# Fitting a helical minibinder to ribosomal protein bL28

The surface of large ribosomal subunit protein bL28 covered by this binder was a patch of short helices bordered by loops, with nonpolar side chains lying among lysines and arginines. A 94-residue helical minibinder was set against it and mutated, and each variant was compared with the parent sequence, meaning the best design up to that point. All structures and changes in binding were predicted by computer, and none was measured.

Target sequence: MSRRCELTGIGPMVGHNVSHSNIKTKRRFLPALSPATLQSESLGQSFKLRISNAALRTLDFKGGLDTFLLGAKDEQLSPRALKIKAQVKAKAKAAAQAA

Starting binder: SEEEEEAEMERETEALAELIKELKDKGILTKEHIRAILENDIEKADEIIESDPELSEKLGDAGIFNVLTAAYVFKELKEENPEEFEEILEELEQ

Predicted starting complex, target first:
């Protein structure tokens, strides 16, 4: 189990470019991650993911979990986010067919 | 606690700075992008990115998400410690 954002899979401290950039502080940096409950309006359910508080605010700014997942490329999403995206897409497809 | 929240904010700021530096090293962000995006609030940063279709495409939605998160965090840093903000920004531009 790796320590990375469960929404985008980003783990910026593991990149080799980070070791070559001498950003002002030398402290080891991990994204500040905590459990957060993300609500999918289309699925009518909530998911508990590890993301930062700043990322939660960005998510709200961009229109919520469903909107973000549907717009993001699969390669940019964590494995957990991909599973949620698949459910959102399946729900949207089912709704379109019932109409 | 408040001390734990401040330590987490510092780690997040530095993690986002390293992300921005990586994007610059890959040639996705220019130093002009970095200054314009991080000196502004998230709404203005979003407008800058959306008005540049080539940048938006290179970042993708997850990349845009992370850059906007950086803009939010750096706006708070600028308000609390403008000298440190400028030092980090200058490092990112190099």
């Amino acid at each position: 189990m790796s320590r990375r954002c469960e929404l985008t899979g980003i783990g910026p401290m593991v990149g080799h470019n980070v070791s070559h950039s001498n950003i002002k502080t030398k402290r080891r940096f991990l994204p500040a991650l905590s459990p957060a409950t993300l609500q999918s309006e289309s699925l009518g359910q909530s998911f508990k993911l590890r993301i930062s508080n700043a990322a939660l605010r960005t998510l709200d700014f961009k229109g919520g979990l469903d909107t973000f997942l549907l717009g993001a490329k699969d390669e940019q999403l964590s494995p957990r986010a991909l599973k949620i995206k698949a459910q959102v897409k399946a729900k949207a497809k089912a709704a379109a067919q019932a109409a | 606690s408040e001390e734990e929240e401040e330590a987490e904010m510092e780690r997040e700021t530095e993690a986002l700075a390293e992300l921005i530096k990586e994007l610059k090293d890959k040639g996705i962000l220019t130093k002009e992008h970095i200054r314009a995006i991080l000196e502004n609030d998230i709404e203005k940063a979003d407008e800058i990115i959306e008005s540049d279709p080539e940048l938006s495409e290179k970042l993708g939605d997850a990349g845009i998400f992370n850059v906007l998160t950086a803009a939010y965090v750096f706006k708070e840093l600028k308000e609390e410690n403008p000298e440190e903000f400028e030092e980090i920004l200058e490092e990112l531009e190099q």

At the start, binder helix 5 lay against target residues including A54, T58, L59 and F68. Helix 3 met the target's F61 and K62, while helix 1 ran past its M13, T25, R27 and A32.

## The nonpolar patch and its borders

The first variant was A15I/F65L. The binder's A15, in helix 1, had rested on target M13, and F65, in helix 5, had sat among target L7, T8, A55, T58, L59 and F68. Together the mutations were predicted to stabilize the complex, and this became the parent sequence. I15 now lay against target I10 and G11, while L65 kept T58, L59 and F68. Isoleucine may have covered the loop better, or leucine may have let helix 5 settle more comfortably, but neither was tested alone.

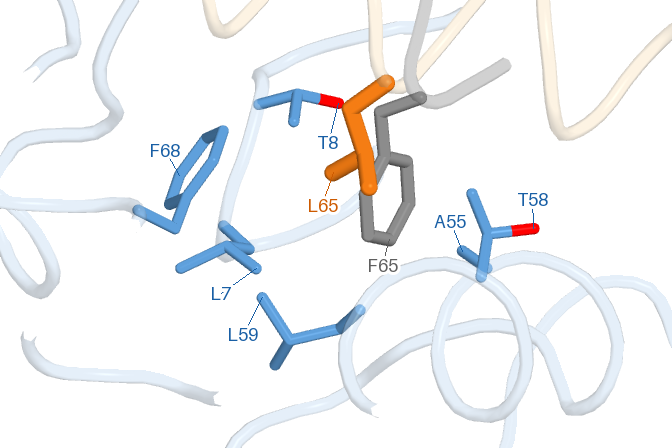
F65L among target L7, T8, A55, T58, L59 and F68, with the old side chain in gray, the new one in orange and target residues in blue. In every panel, a dashed line is a polar contact in that particular model; the text follows the consensus of the predictions, so the two can differ.

D61N changed a helix 5 aspartate that touched target G71 and A72. Predicted stability was about the same, so the parent sequence stayed. The asparagine added packing against target F68 and a hydrogen bond to its backbone, and binder A17 picked up target I23. An amide can donate a hydrogen bond where a carboxylate cannot, yet the extra contacts brought no evident benefit here.

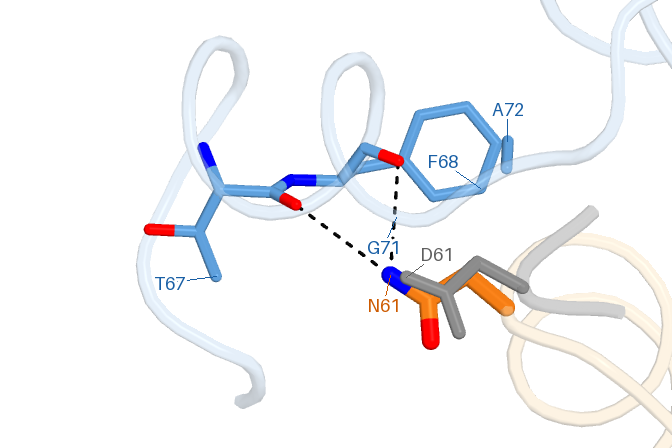
D61N beside target T67, F68, G71 and A72.

In helix 1, E12P replaced a glutamate that was hydrogen-bonded to target S52. The mutation was predicted to destabilize the complex and was dropped. Proline leaned on target A32, and binder A17 again met target I23, but the bond to S52 was gone. That loss probably mattered, as may proline's lack of the backbone NH that helps hold a helix together.

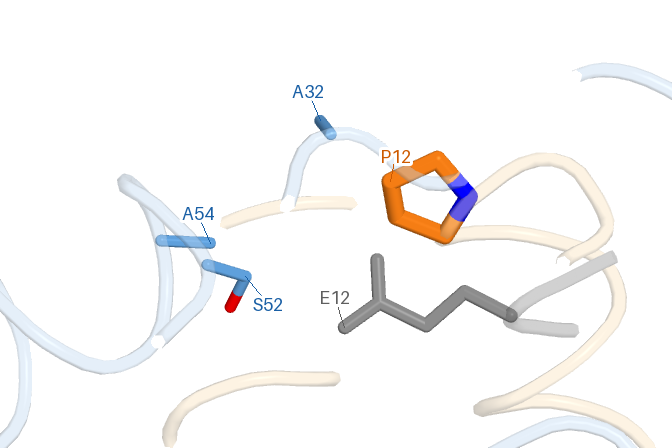
E12P with target A32, S52 and A54.

I64P/E80K altered helix 5, where I64 only grazed target K62 and E80 had no lasting partner. A large destabilization of the complex was predicted, and the variant was discarded. The binder could no longer be placed reliably, leaving no new contacts to read. A proline right beside the binder's L65 could well have distorted the helix, although the charge reversal may also have contributed.

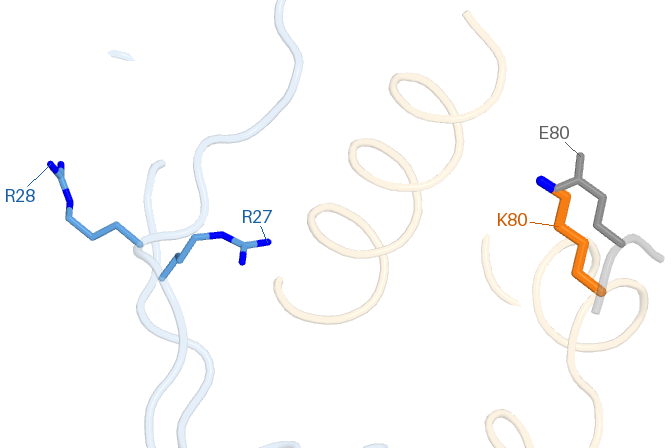
E80K with target R27 and R28.

Next came E10V/E22Y, at helix 1 glutamates that made no consistent contact with the target. The modelled complex was about as stable as before, and neither mutation was kept. V10 brushed target L30 and A32, and Y22 found no regular partner. Both side chains probably lay too far out to bury much of their nonpolar surface.

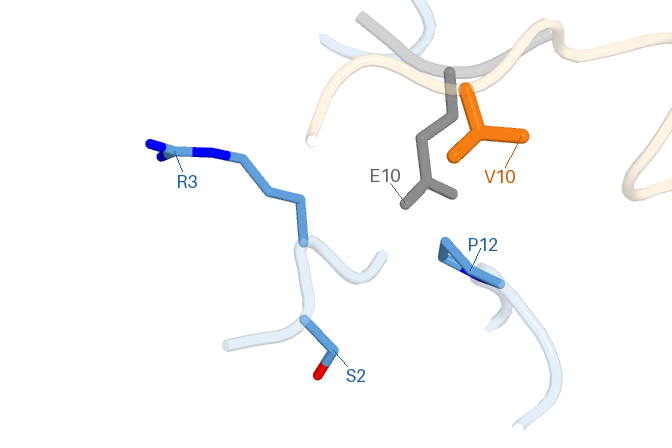
E10V with target S2, R3 and P12.

## Around the target's T8, I10 and F61

D46W/E57R/N66F spanned three binder helices. D46 had packed against target F61 and formed a salt bridge with K62, and E57 had lightly touched target K73. N66 had hydrogen-bonded to target T8 while resting against T8 and I10. This combination was predicted to destabilize the complex severely and was rejected. No dependable binding arrangement emerged. Plausibly, large aromatic rings fitted poorly where short polar side chains had found specific partners, but the damage could not be assigned to one mutation.

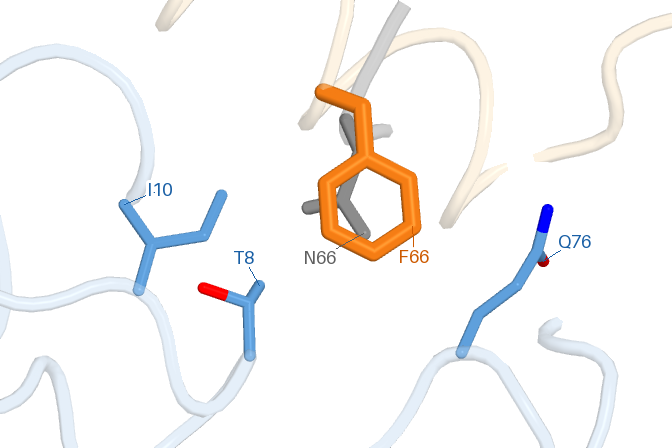
N66F near target T8, I10 and Q76.

L19I/E43L changed a helix 1 leucine lying on target I10 and a helix 3 glutamate lying on target F61. The prediction was a strongly destabilized complex, so the parent sequence stood. The binder's position was too uncertain to show new contacts. Isoleucine branches closer to the backbone than leucine and may have fitted differently, while losing E43 removed a negative charge near a basic part of the target. Either could have been responsible.

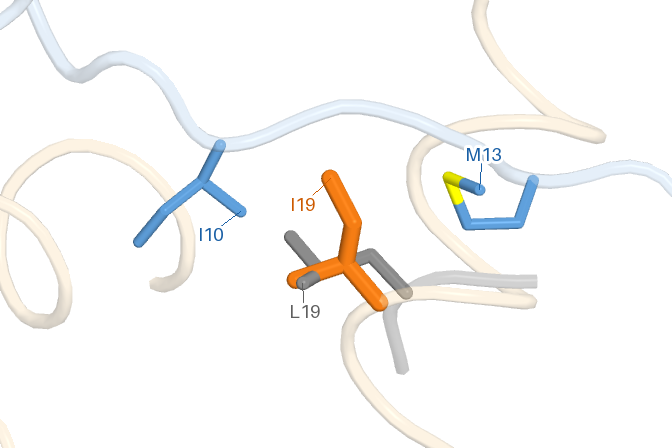
L19I beside target I10 and M13.

## Along helix 5 and its neighbors

In E8L/K21R/T69R, the binder's E8 had just reached target A32, and K21 had no regular contact. T69 had nestled against target A54 and A55 and hydrogen-bonded to T58. The variant was predicted to destabilize the complex and was set aside. It gave no trustworthy pose. T69R was the likeliest cause, since a long, charged arginine would struggle in a space suited to threonine, though it was never tested separately.

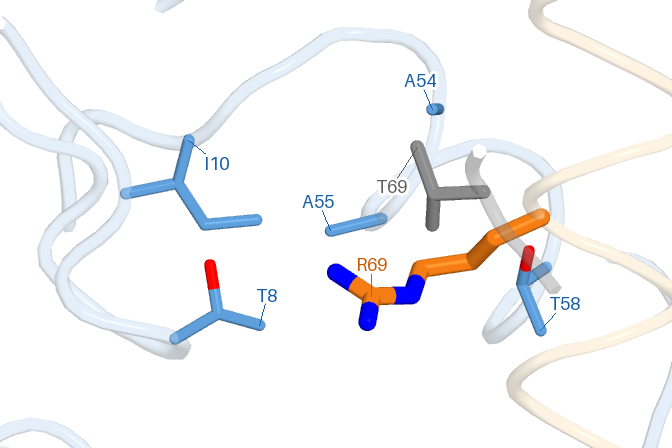
T69R with target T8, I10, A54, A55 and T58.

G63Y put a tyrosine in place of a helix 5 glycine that had marginal contact with target Q76. It left the predicted stability essentially unchanged and was not adopted. Despite its size, the tyrosine also only skimmed Q76, which suggested that the ring found little to rest on in this parent sequence.

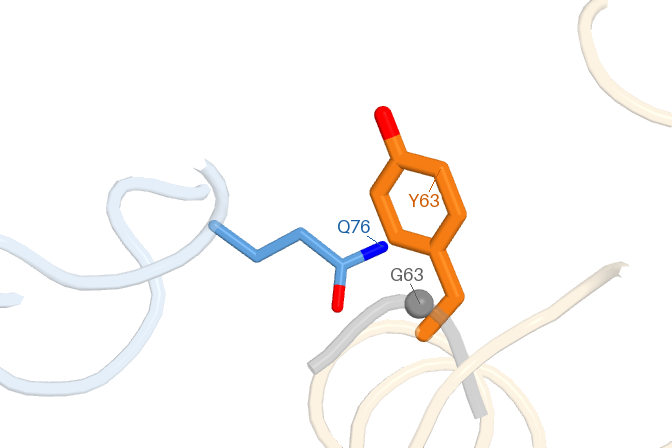
G63Y next to target Q76.

L65Y/E76W returned to the binder leucine seated on target T58, L59 and F68, and also replaced a glutamate with no persistent contact at that stage. The pair was predicted to destabilize the complex greatly and went no further. There was no reliable placement to inspect. Tyrosine would have brought both bulk and a hydroxyl into a largely nonpolar site, a plausible cost, although the tryptophan could not be cleared of blame.

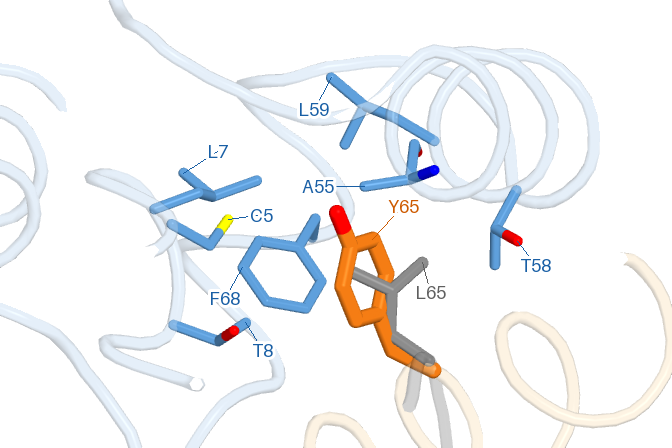
L65Y among target C5, L7, T8, A55, T58, L59 and F68.

L19F/Y72I enlarged one binder side chain and shrank another. L19 had touched target I10, and Y72 had lain across target A54 and R57. Stabilization of the complex was predicted, and the variant became the parent sequence. F19 stayed on I10, while I72 contacted target R57 and T58. The phenyl ring may have offered I10 a broader face, and the compact isoleucine may have sat more snugly against the target helix. Their separate shares remained unknown.

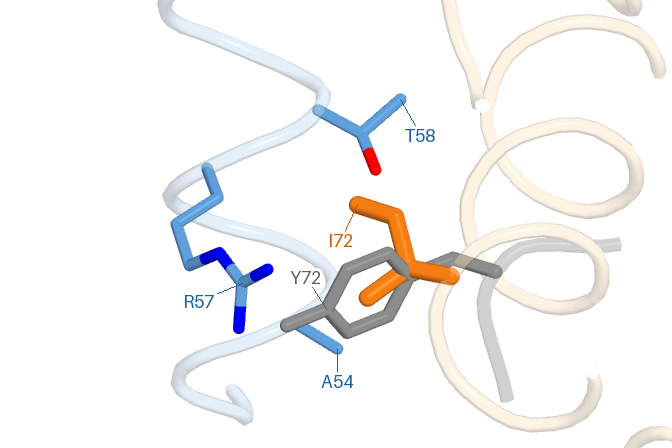
Y72I against target A54, R57 and T58.

D46W/V73Y replaced the binder aspartate that engaged target F61 and K62, along with a valine in glancing contact with target A54. These mutations were predicted to destabilize the complex sharply, and both were discarded. The binder had no well-defined position. Both variants containing D46W had now fared very badly, which pointed toward the lost salt bridge. Each had also added an aromatic ring to helix 5, however, so crowding there was another explanation.

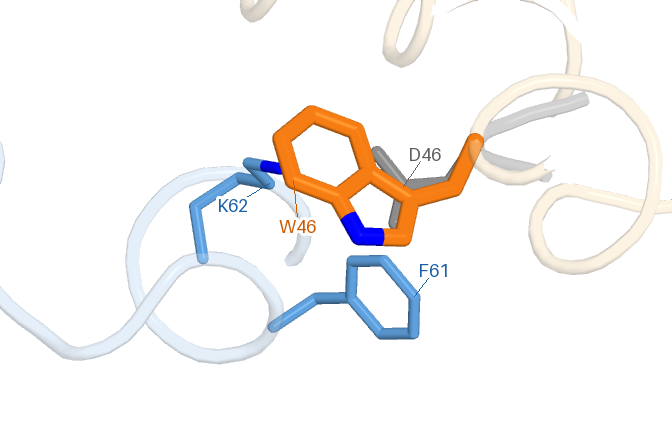
D46W with target F61 and K62, the variant superimposed on the earlier design's pose.

E6Y/L65P/V73L involved the binder's E6, which had no settled partner, L65 on target T58, L59 and F68, and V73 at the edge of target A54. The complex was predicted to be heavily destabilized, and the parent sequence was retained. New contacts could not be assigned with confidence. Proline at 65 was the natural suspect, because it would both remove the leucine's packing and disturb the helix, much as proline at 64 might have done.

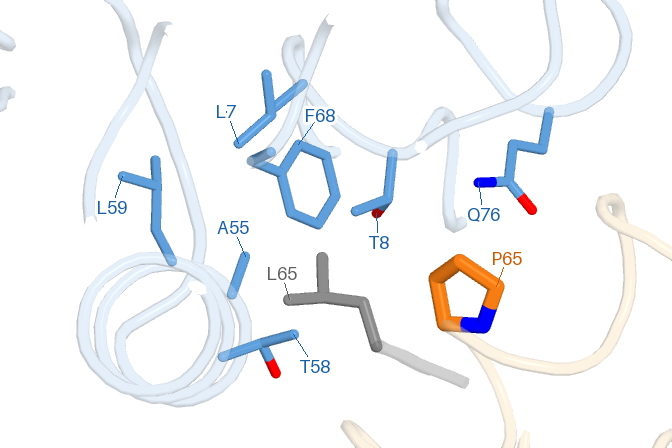
L65P with target L7, T8, A55, T58, L59, F68 and Q76.

## The rims near the target's Q76 and A32

G63Y came up again, now in a parent sequence carrying F19 and I72, with the glycine still scarcely reaching target Q76. This time it was predicted to stabilize the complex and was carried forward. Y63 packed against Q76, and binder E14 gained a hydrogen bond to the backbone of target T25. The intervening mutations may have shifted the binder enough for the ring to lie on the glutamine, so that the same substitution had a different value in a different background.

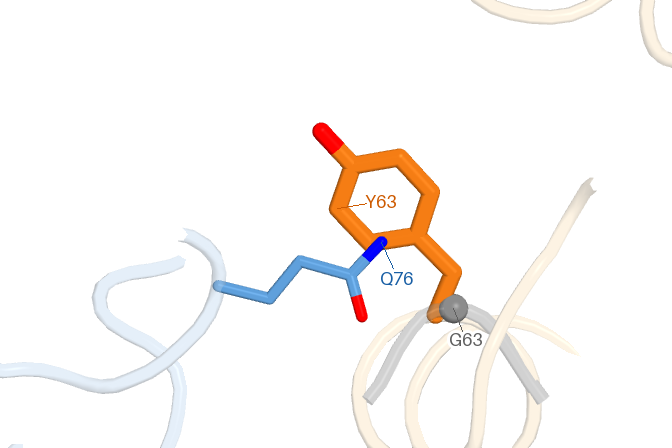
G63Y alongside target Q76.

In E2S/E10M/D61N, the binder's E2 had no sustained contact, E10 had skirted target L30, P31 and A32, and D61 had rested on target F68, G71 and A72. The trio was predicted to stabilize the complex and entered the parent sequence. N61 kept that packing and hydrogen-bonded to the backbone of target T67 and F68, while its own backbone bonded to that of G71. The backbone of binder K58 also gained a hydrogen bond to target K73.

S2 remained unengaged, M10 only grazed target T25 and L30, and binder T13 and E14 lost contacts with target K24 and T25, including the recent hydrogen bond. The network around N61 was an appealing explanation, since an amide suits exposed backbone carbonyls. Still, D61N alone had made no difference earlier, so any benefit apparently depended on the newer background or the accompanying mutations.

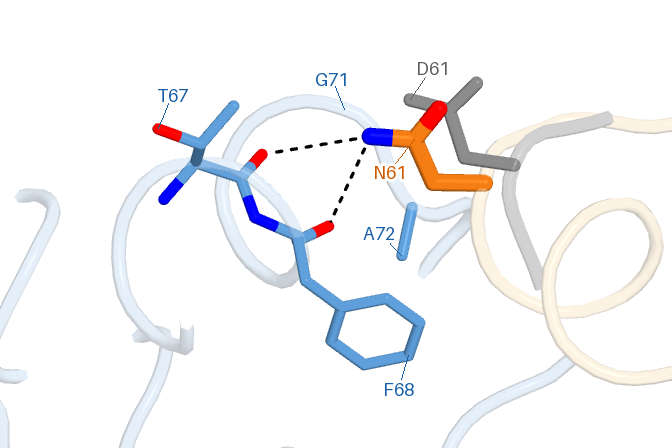
D61N with target T67, F68, G71 and A72.

E8A shortened a helix 1 glutamate that by now had only faint contact with target R3. It was predicted neither to stabilize nor to destabilize the complex appreciably, and the parent sequence was unchanged. Alanine had the same faint contact, and binder E18 gained packing on target H16. The charge at position 8 seemed to contribute little.

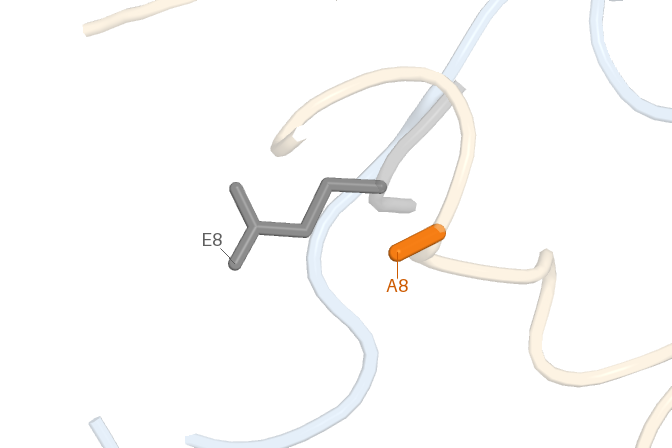
E8A, with the old binder superimposed on the new pose and no target residue near enough to draw.

E8A/T13V/K58R combined that mutation with two others. The binder's E8 had just brushed target R3, T13 had no stable contact, and K58 had hydrogen-bonded through its backbone to target K73. Predicted to stabilize the complex, all three were kept. A8 now sat against target A32, V13 still had no regular partner, and R58 preserved the backbone bond. A small, helix-favoring alanine may have allowed a closer approach, but E8A alone had been neutral, and the contacts did not reveal what the other mutations added.

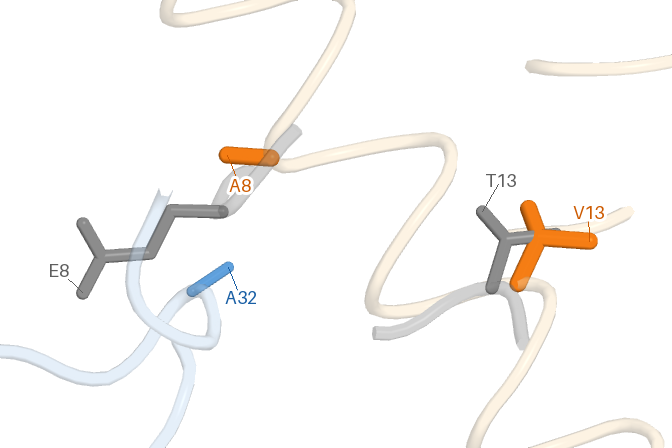
E8A and T13V with target A32, the old binder superimposed on the new pose.

## The whole interface

That last variant was the best overall. Its interface was modelled with confidence, and its complex was predicted to be far more stable than the starting one.

Final binder: SSEEEEAAMMREVEILAEFIKELKDKGILTKEHIRAILENDIEKADEIIESDPELSERLGNAYILNVLTAAIVFKELKEENPEEFEEILEELEQ

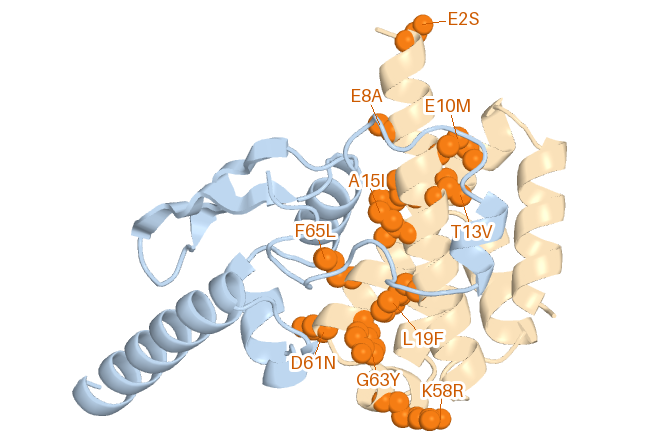
The whole final complex, with the target in pale blue, the binder in pale orange and side chains that differ from the start as orange spheres.

The predictions favored an unbroken helix 5 with modestly sized side chains facing the center of the site. Leucine at binder position 65 met target T58, L59 and F68, and isoleucine at 72 met R57. Short polar residues supplied hydrogen bonds, from binder N66 to target T8 and from binder T69 to target T58. On helix 3, I42, E43 and D46 covered target F61. Acidic side chains matched the target's positive charges, with binder D46 and E50 pairing with K62, and binder E76 with R57.

Around the edges, the favored designs had nonpolar residues at binder positions 15 and 19 over target I10, and alanine at 8 against target A32. Asparagine at 61 bonded to the target backbone at T67 and F68, and tyrosine at 63 lay on target Q76. The mutations at 8, 61 and 63 accompanied gains only in certain sequences, so a neutral rim mutation can be worth another try once other positions have changed.

The predictions disfavored variants that put proline into an interface helix, removed the acids at binder 43 or 46, or placed tyrosine at 65, phenylalanine at 66 or arginine at 69. Apart from E12P, those warnings all came from combined mutations, which makes them less certain for any single position.